A helical minibinder against a Pseudonocardia biotin/lipoyl-containing protein

A lysine in a short loop, between an aspartate and a valine, was the landmark of this site on the biotin/lipoyl-containing protein from Pseudonocardia. Beside it lay a strand bearing a methionine and several glutamates, and a second loop with a methionine of its own. All structures and binding outcomes described here were computed by a predictive model, and none was measured.

The target sequence, possibly one domain of the protein: MAETPIRMPKLSMTMEEGEFADWLVAPGDTVTKGTPLAVVLTDKVEMEIESEVTGTVTRLTAAEGDVVPVGGPLGYVDATDEDGLGDLDDLLS

The starting design, an 85-residue minibinder: SEKALMKAGVLVLKKNGMPLQPAAYIMEILQDEFSEKEVKRILSLYSKELADLDAENWSDDEEEQAKAAAFIANKIKEKYLKENQ

Predicted structure:
């Protein structure tokens, strides 16, 4: 099983960690590239993290109020191997 | 607010094709040097050009991303100051 981590982005040139604020998705949800997944906070910005892959959210490891280092995992998405057609199904329906 | 401007500016830059981290760095640089009103004006005038100036491939390396963002931000600051005196 190949899971892709959702990582805390660096949102400031001096940022070493960020605060996790909220999930916008749940385990089992299907997401595509660009789907908003979570909200994170710094002293300078509140920002939505978007999925970089198409797949299914498998695990949410960060919780509201957690302080996570830059590059640290927040959760995981299982990218769909056979699902080159997932977005096509949405378009054709 | 300062956080709301950061969010809106990053969204505008991403809409023009800039990745999240460089967009955030550019906004940090602009907000550090200009007032909120000036930053809004710069984004209104030059958001597409800011994104187009990242003609180089963005590196996965954080230091290289920061250097590229500073270069792009500085180019647009010079243009803004020249054109809006």
């Amino acid at each position: 099983m190949a899971e892709t981590p959702i990582r805390m982005p660096k949102l400031s040139m001096t940022m070493e960690e960020g605060e996790f604020a909220d999930w916008l998705v749940a385990p089992g949800d299907t997401v595509t590239k660009g789907t908003p997944l979570a909200v994170v906070l710094t002293d300078k910005v509140e920002m939505e993290i978007e999925s970089e892959v198409t797949g299914t959210v498998t695990r949410l490891t960060a919780a509201e109020g957690d302080v996570v280092p830059v590059g640290g995992p927040l959760g995981y998405v299982d990218a769909t191997d056979e699902d080159g057609l997932g977005d096509l199904d949405d378009l054709l329906s | 607010s300062e956080k709301a401007l950061m969010k809106a500016g990053v969204l505008v830059l991403k809409k023009n094709g800039m990745p999240l981290q460089p967009a955030a760095y550019i906004m940090e640089i602009l907000q550090d040097e200009f007032s909120e009103k000036e930053v809004k004006r710069i984004l209104s005038l030059y958001s597409k050009e800011l994104a187009d100036l990242d003609a180089e491939n963005w590196s996965d390396d954080e230091e290289e991303q920061a250097k590229a963002a500073a270069f792009i931000a500085n180019k647009i600051k010079e243009k803004y100051l020249k054109e809006n005196q």

In the starting model, binder helix 1 ran past target Asp43, Lys44 and Val45 to Met47 and Glu50 on the strand. Helix 2 covered the target loop from Pro9 to Met13, which helix 4 also reached. Each mutant was made from the working design, meaning the best design so far, and its mutations were carried forward only if it improved on that design.

The mutant combining E2K, L20D and I29V was less likely to bind, by the model. Binder Leu20 in helix 2 had rested against target Pro9, Leu11 and Met47, and binder Ile29 against target Met13, while Glu2 in helix 1 only grazed target Lys44. The mutant could not be placed reliably. A carboxylate facing a hydrophobic patch seemed the likeliest cause, although no mutation was tested separately.

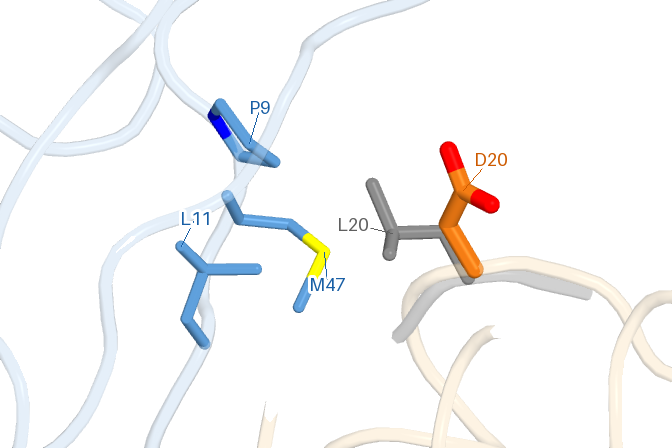
L20D laid onto the earlier design's pose near target Pro9, Leu11 and Met47, with the old side chain gray, the new one orange and target residues blue. Only one of the repeated predictions is pictured each time, with dashes for its possible hydrogen bonds; some don't hold up in repeat predictions, and the text doesn't count them.

A24M gave a predicted loss. The methyl group of binder Ala24, in helix 2, had sat against target Leu11, and with methionine there the model found no convincing complex. The helix probably passed too close to the target at this point to accept a long side chain, even a hydrophobic one.

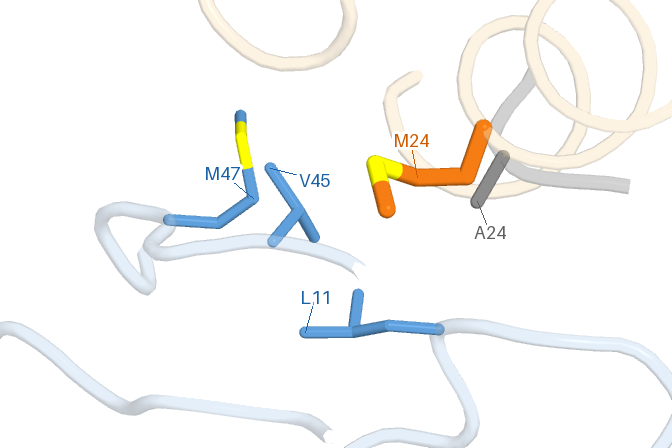
A24M with target Leu11, Val45 and Met47.

A66F was disfavored by the calculation. Binder Ala66 in helix 4 had touched target Met13, whereas the mutant's position on the target was uncertain. Aromatic rings often pair well with methionine, but a phenyl ring may have needed more room than this spot offered.

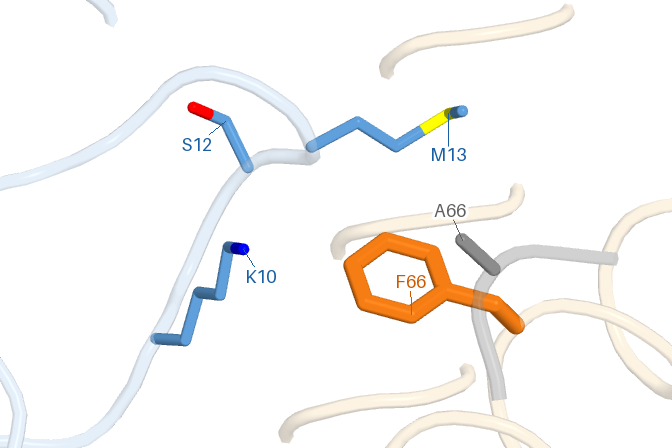
A66F with target Lys10, Ser12 and Met13.

With Q21M, the model judged the binder less likely to bind. Gln21 in binder helix 2 had lain against target Lys10 and hydrogen-bonded to its backbone. No dependable pose emerged for the mutant. Methionine has a similar length but lacks the amide, so it plausibly made a poorer neighbor for that polar stretch of backbone.

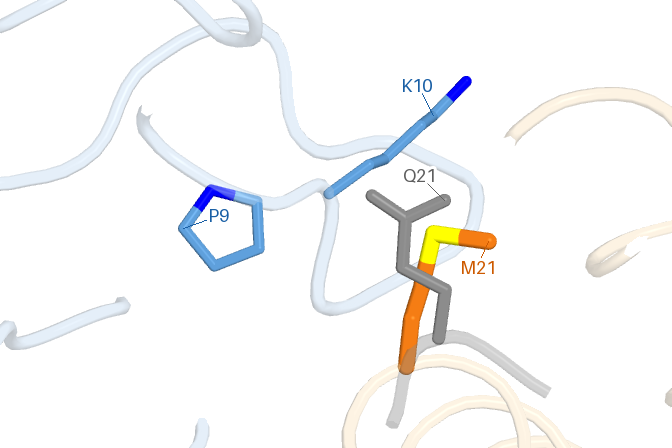
Q21M beside target Pro9 and Lys10.

V10A, Q21N and Y25N together produced a predicted loss. Binder Val10 had contacted target Met47, binder Gln21 had reached the backbone of target Lys10, and binder Tyr25 had covered target Lys10, Ser12 and Met13. Every replacement was smaller, and the complex was no longer well defined. Lost packing and reach were a reasonable explanation, but the blame could not be divided.

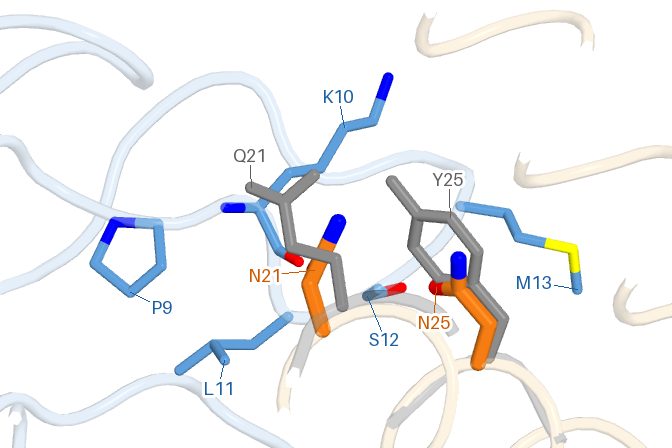
Q21N and Y25N laid onto the earlier design's pose, with target Pro9 through Met13.

K3Y made the design less likely to bind, by the model. Lys3 in binder helix 1 had lain alongside target Asp43 and Lys44, and the tyrosine version had no trustworthy placement. A flexible, positive side chain may have suited the neighborhood of the aspartate better than a rigid, neutral ring.

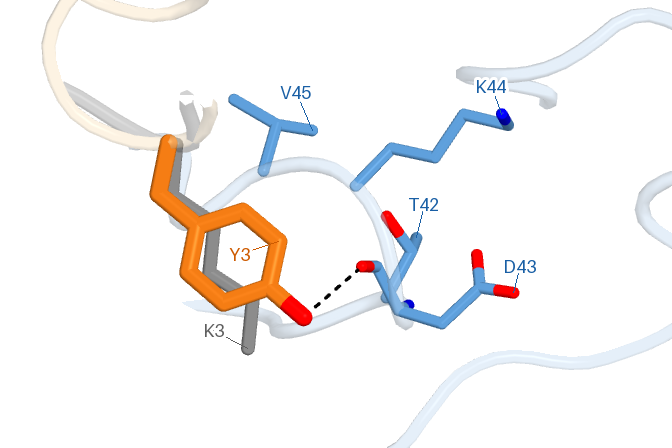
K3Y with target Thr42, Asp43, Lys44 and Val45.

K3W, at the same binder position, was also disfavored. The model could not settle on a complex once an indole replaced the lysine next to target Asp43 and Lys44. Taken with the tyrosine result, this suggested that extra aromatic surface was no substitute for the charge or flexibility of lysine.

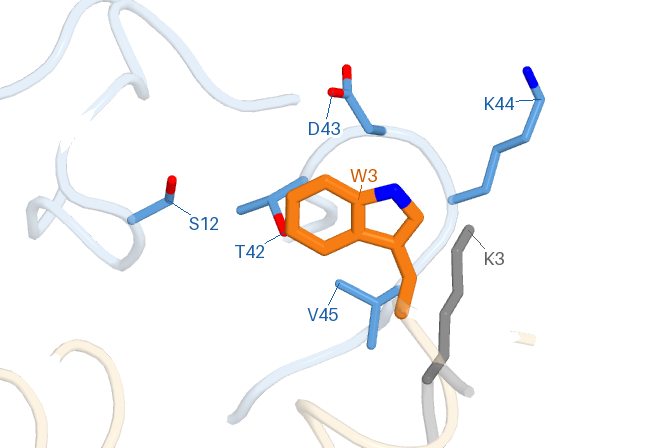
K3W with target Ser12 and Thr42 through Val45.

E28D came out as a predicted loss. Glu28 in binder helix 2 had nestled against target Ser12 and Met13, hydrogen-bonding to the serine and to the methionine backbone. The mutant's contacts were too uncertain to read. Aspartate keeps the charge but is one methylene shorter, which pointed to reach as a requirement here.

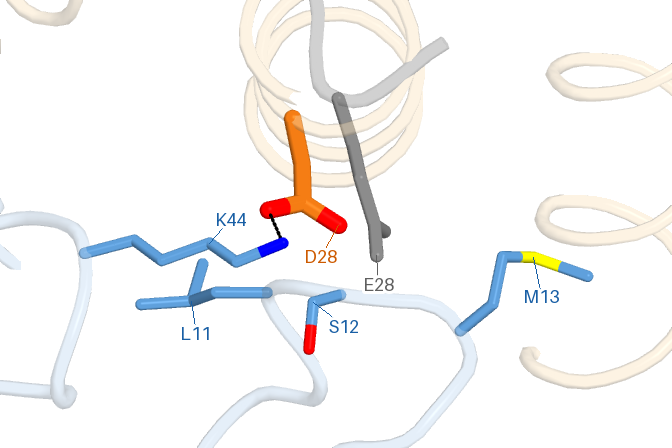
E28D with target Leu11, Ser12, Met13 and Lys44.

For E28Q, the calculation again favored the working design over the mutant, which lacked a reliable pose. Glutamine has the length to reach target Ser12 and the Met13 backbone, but it is neutral and exchanges an acceptor oxygen for a donor group. The two substitutions implied that binder position 28 needed both the length and the carboxylate of glutamate.

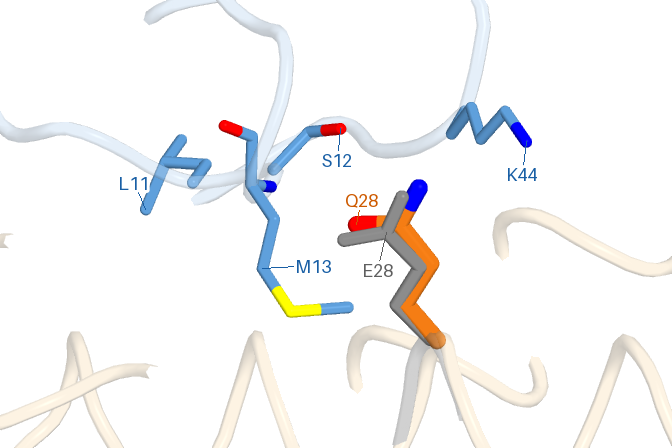
E28Q laid onto the earlier design's pose, with target Leu11, Ser12, Met13 and Lys44.

The pair K7L and A24F was disfavored by the calculation. Binder Lys7 had leaned on target Met47 and binder Ala24 on target Leu11, and no clear arrangement replaced those contacts. Given the A24M result, crowding by the phenylalanine was the natural suspect. The effect of the leucine alone remained unknown.

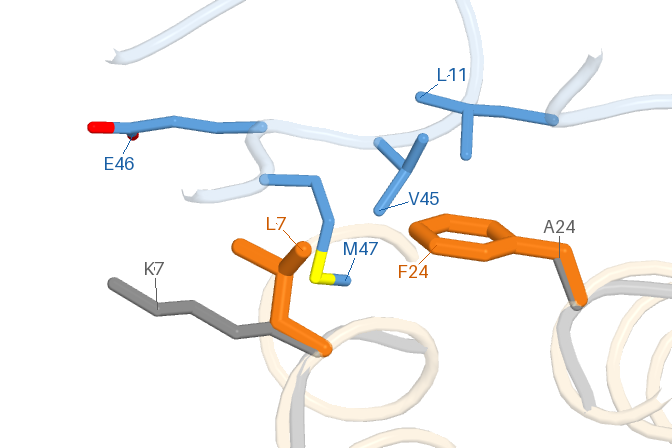
K7L and A24F laid onto the earlier design's pose, with target Leu11, Val45, Glu46 and Met47.

K7Y brought a predicted gain, and this mutant became the working design. Tyr7 in binder helix 1 met target Met47, as the lysine had, and binder Met6 picked up a contact with target Lys44. A flat ring probably gave the methionine a broader surface to lie on than the narrow lysine chain did.

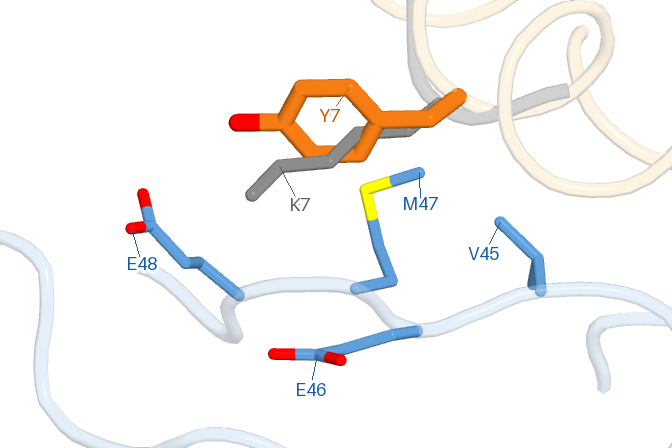
K7Y with target Val45, Glu46, Met47 and Glu48.

Y25F with A66V was more likely to bind, by the model, and both mutations were kept. Phe25 in binder helix 2 covered target Lys10, Ser12 and Met13 just as tyrosine had, and Val66 in helix 4 retained the contact with target Met13. Dropping a hydroxyl and adding a little aliphatic bulk may have given that methionine a snugger, less polar setting, without the crowding suspected for A66F. Neither mutation could be credited alone.

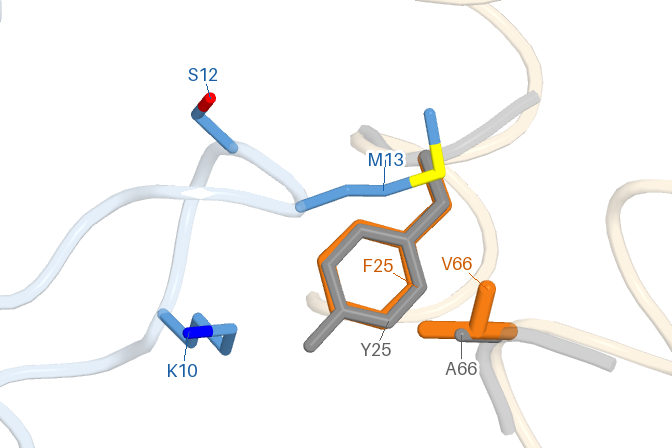
Y25F and A66V with target Lys10, Ser12 and Met13.

A68D caused a large predicted loss. Neither alanine nor aspartate at this position in binder helix 4 made a lasting contact with the target. Elsewhere, however, binder Met6 lost its contact with target Lys44, and binder Glu28 lost its hydrogen bond to target Ser12. The effect appeared indirect, perhaps a shift in how the helices sat together in this particular sequence.

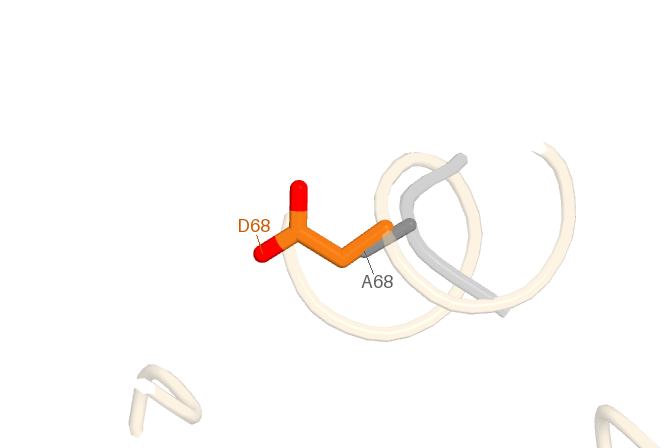
A68D, with no target residue close enough to be drawn.

Y80F left the predicted likelihood of binding essentially unchanged, and it was not carried forward. Binder position 80, in helix 4, had no consistent partner on the target with either ring. The hydroxyl there seemed to matter little to the interface.

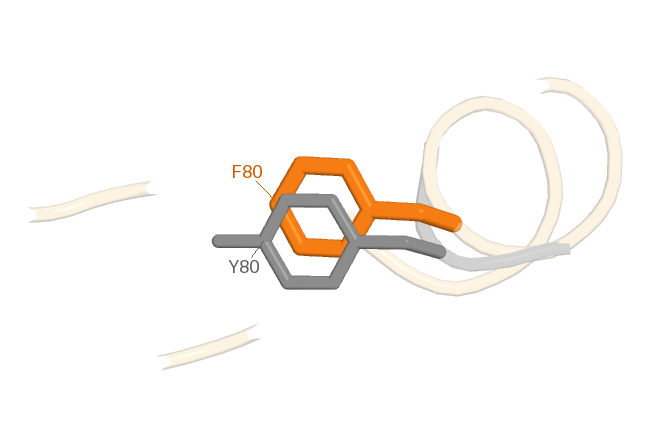
Y80F, with no target residue near enough to show.

K3F combined with E28D was disfavored by the calculation. In the working design, binder Lys3 touched target Asp43, Lys44 and Val45 and hydrogen-bonded to the backbone of target Thr42. Phenylalanine kept the packing but not the bond. Binder Asp28 still reached the backbone of target Met13 and formed a salt bridge with target Lys44, which the glutamate had simply rested against, but it gave up the hydrogen bond to target Ser12. Binder Met6 also parted from target Lys44. The new salt bridge apparently did not make up for these losses, in keeping with the earlier results at both positions.

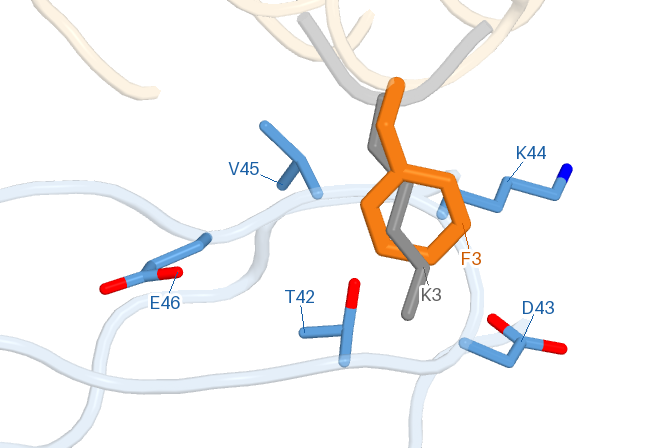
K3F with target Thr42, Asp43, Lys44, Val45 and Glu46.

V10I was favored by the calculation and joined the working design. Both valine and isoleucine at this position in binder helix 1 sat against target Met47. Isoleucine keeps the branched shape and adds one carbon, so it likely filled the space beside the methionine more completely.

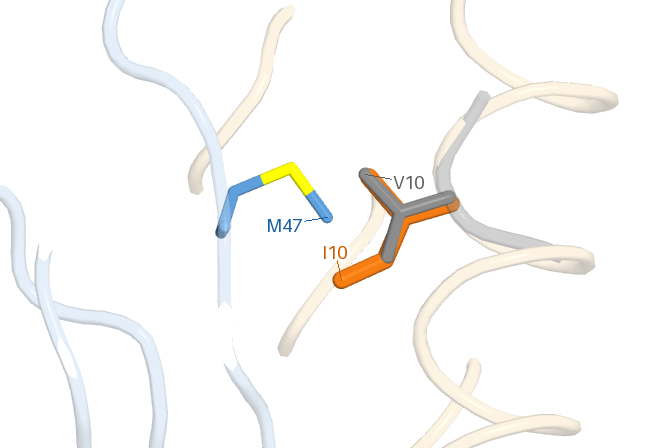
V10I beside target Met47.

A68D, now made in the design carrying Ile10, left the binder far less likely to bind, by the model, and was dropped. Binder Ala68 had made no persistent contact with the target, and this time the mutant could not be positioned with any confidence. Direct contacts did not explain the result.

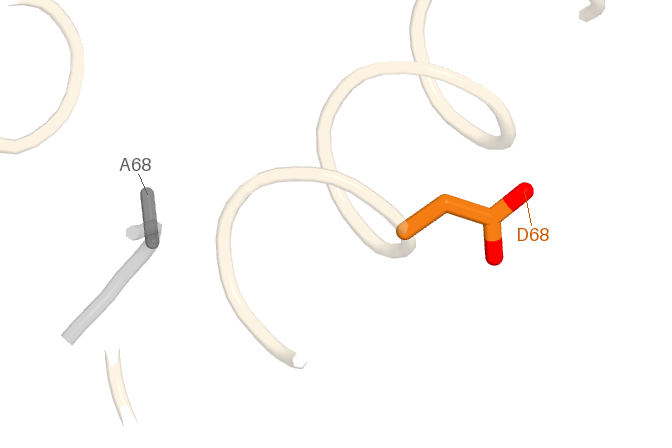
A68D laid onto the earlier design's pose, with no target residue close enough to be drawn.

The combination of I26V, D54V and A68D gave a predicted gain and became the working design. These binder positions, in helices 2, 3 and 4 respectively, had no stable contact with the target before or after, and binder Gln21 lost its hydrogen bond to the backbone of target Lys10. The contacts therefore did not account for the gain. Since A68D alone had twice been strongly disfavored, one or both companion mutations presumably changed its effect. I26V might have altered the packing between helices, or D54V might have offset the added negative charge, but neither idea was tested.

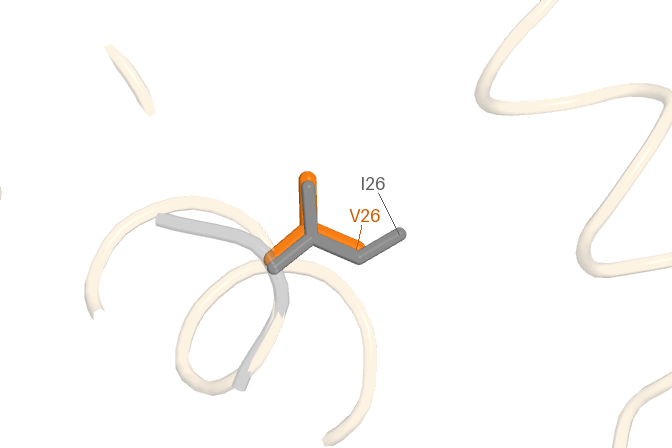
I26V, with no target residue near enough to show.

That mutant was the best design overall: SEKALMYAGILVLKKNGMPLQPAAFVMEILQDEFSEKEVKRILSLYSKELADLVAENWSDDEEEQVKDAAFIANKIKEKYLKENQ

It carried K7Y, V10I, Y25F, I26V, D54V, A66V and A68D. By the model it was far more likely to bind than the starting design, and its interface was predicted with confidence.

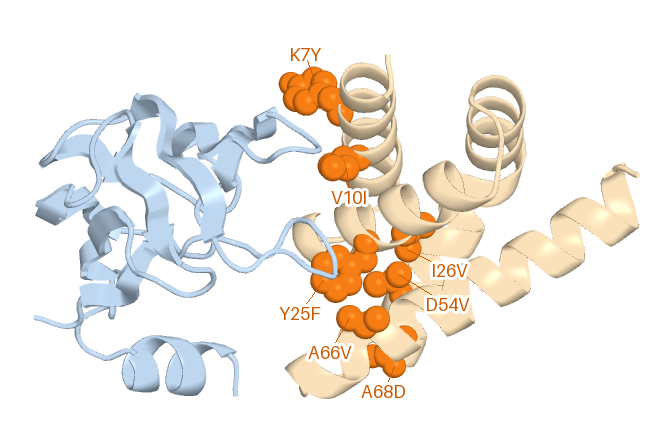
The whole final complex, with the target pale blue, the binder pale orange and the side chains that differ from the start as orange spheres.

Overall, the predictions favored a binder that fitted hydrophobic side chains closely around target Met47 and Met13. At Met47 these were an aromatic Tyr7, a branched Ile10 and Leu20. In the final model, binder Tyr7 also touched target Val45 and hydrogen-bonded to target Glu48, while binder Leu20 extended to target Pro9 and Leu11. At Met13, the favored binder set was Phe25, Ile29 and a modestly sized Val66. Binder Ala24 supplied a small side chain opposite target Leu11, and binder Met6 lay over target Lys44 and Val45.

Among the polar positions, the predictions favored glutamate at binder position 28 for target Ser12 and the Met13 backbone, lysine at position 3 beside target Asp43, and glutamine at position 21 against target Lys10, although its backbone hydrogen bond proved dispensable. The salt bridge from binder Lys14 to target Glu50 was present in both the starting and final models but was never tested. The calculation argued against rings at binder position 3, large side chains at 24 or 66, and a shorter or neutral residue at 28, and less certainly against a charge at 20. Aspartate at binder position 68 was best avoided on its own and was favored only alongside I26V and D54V.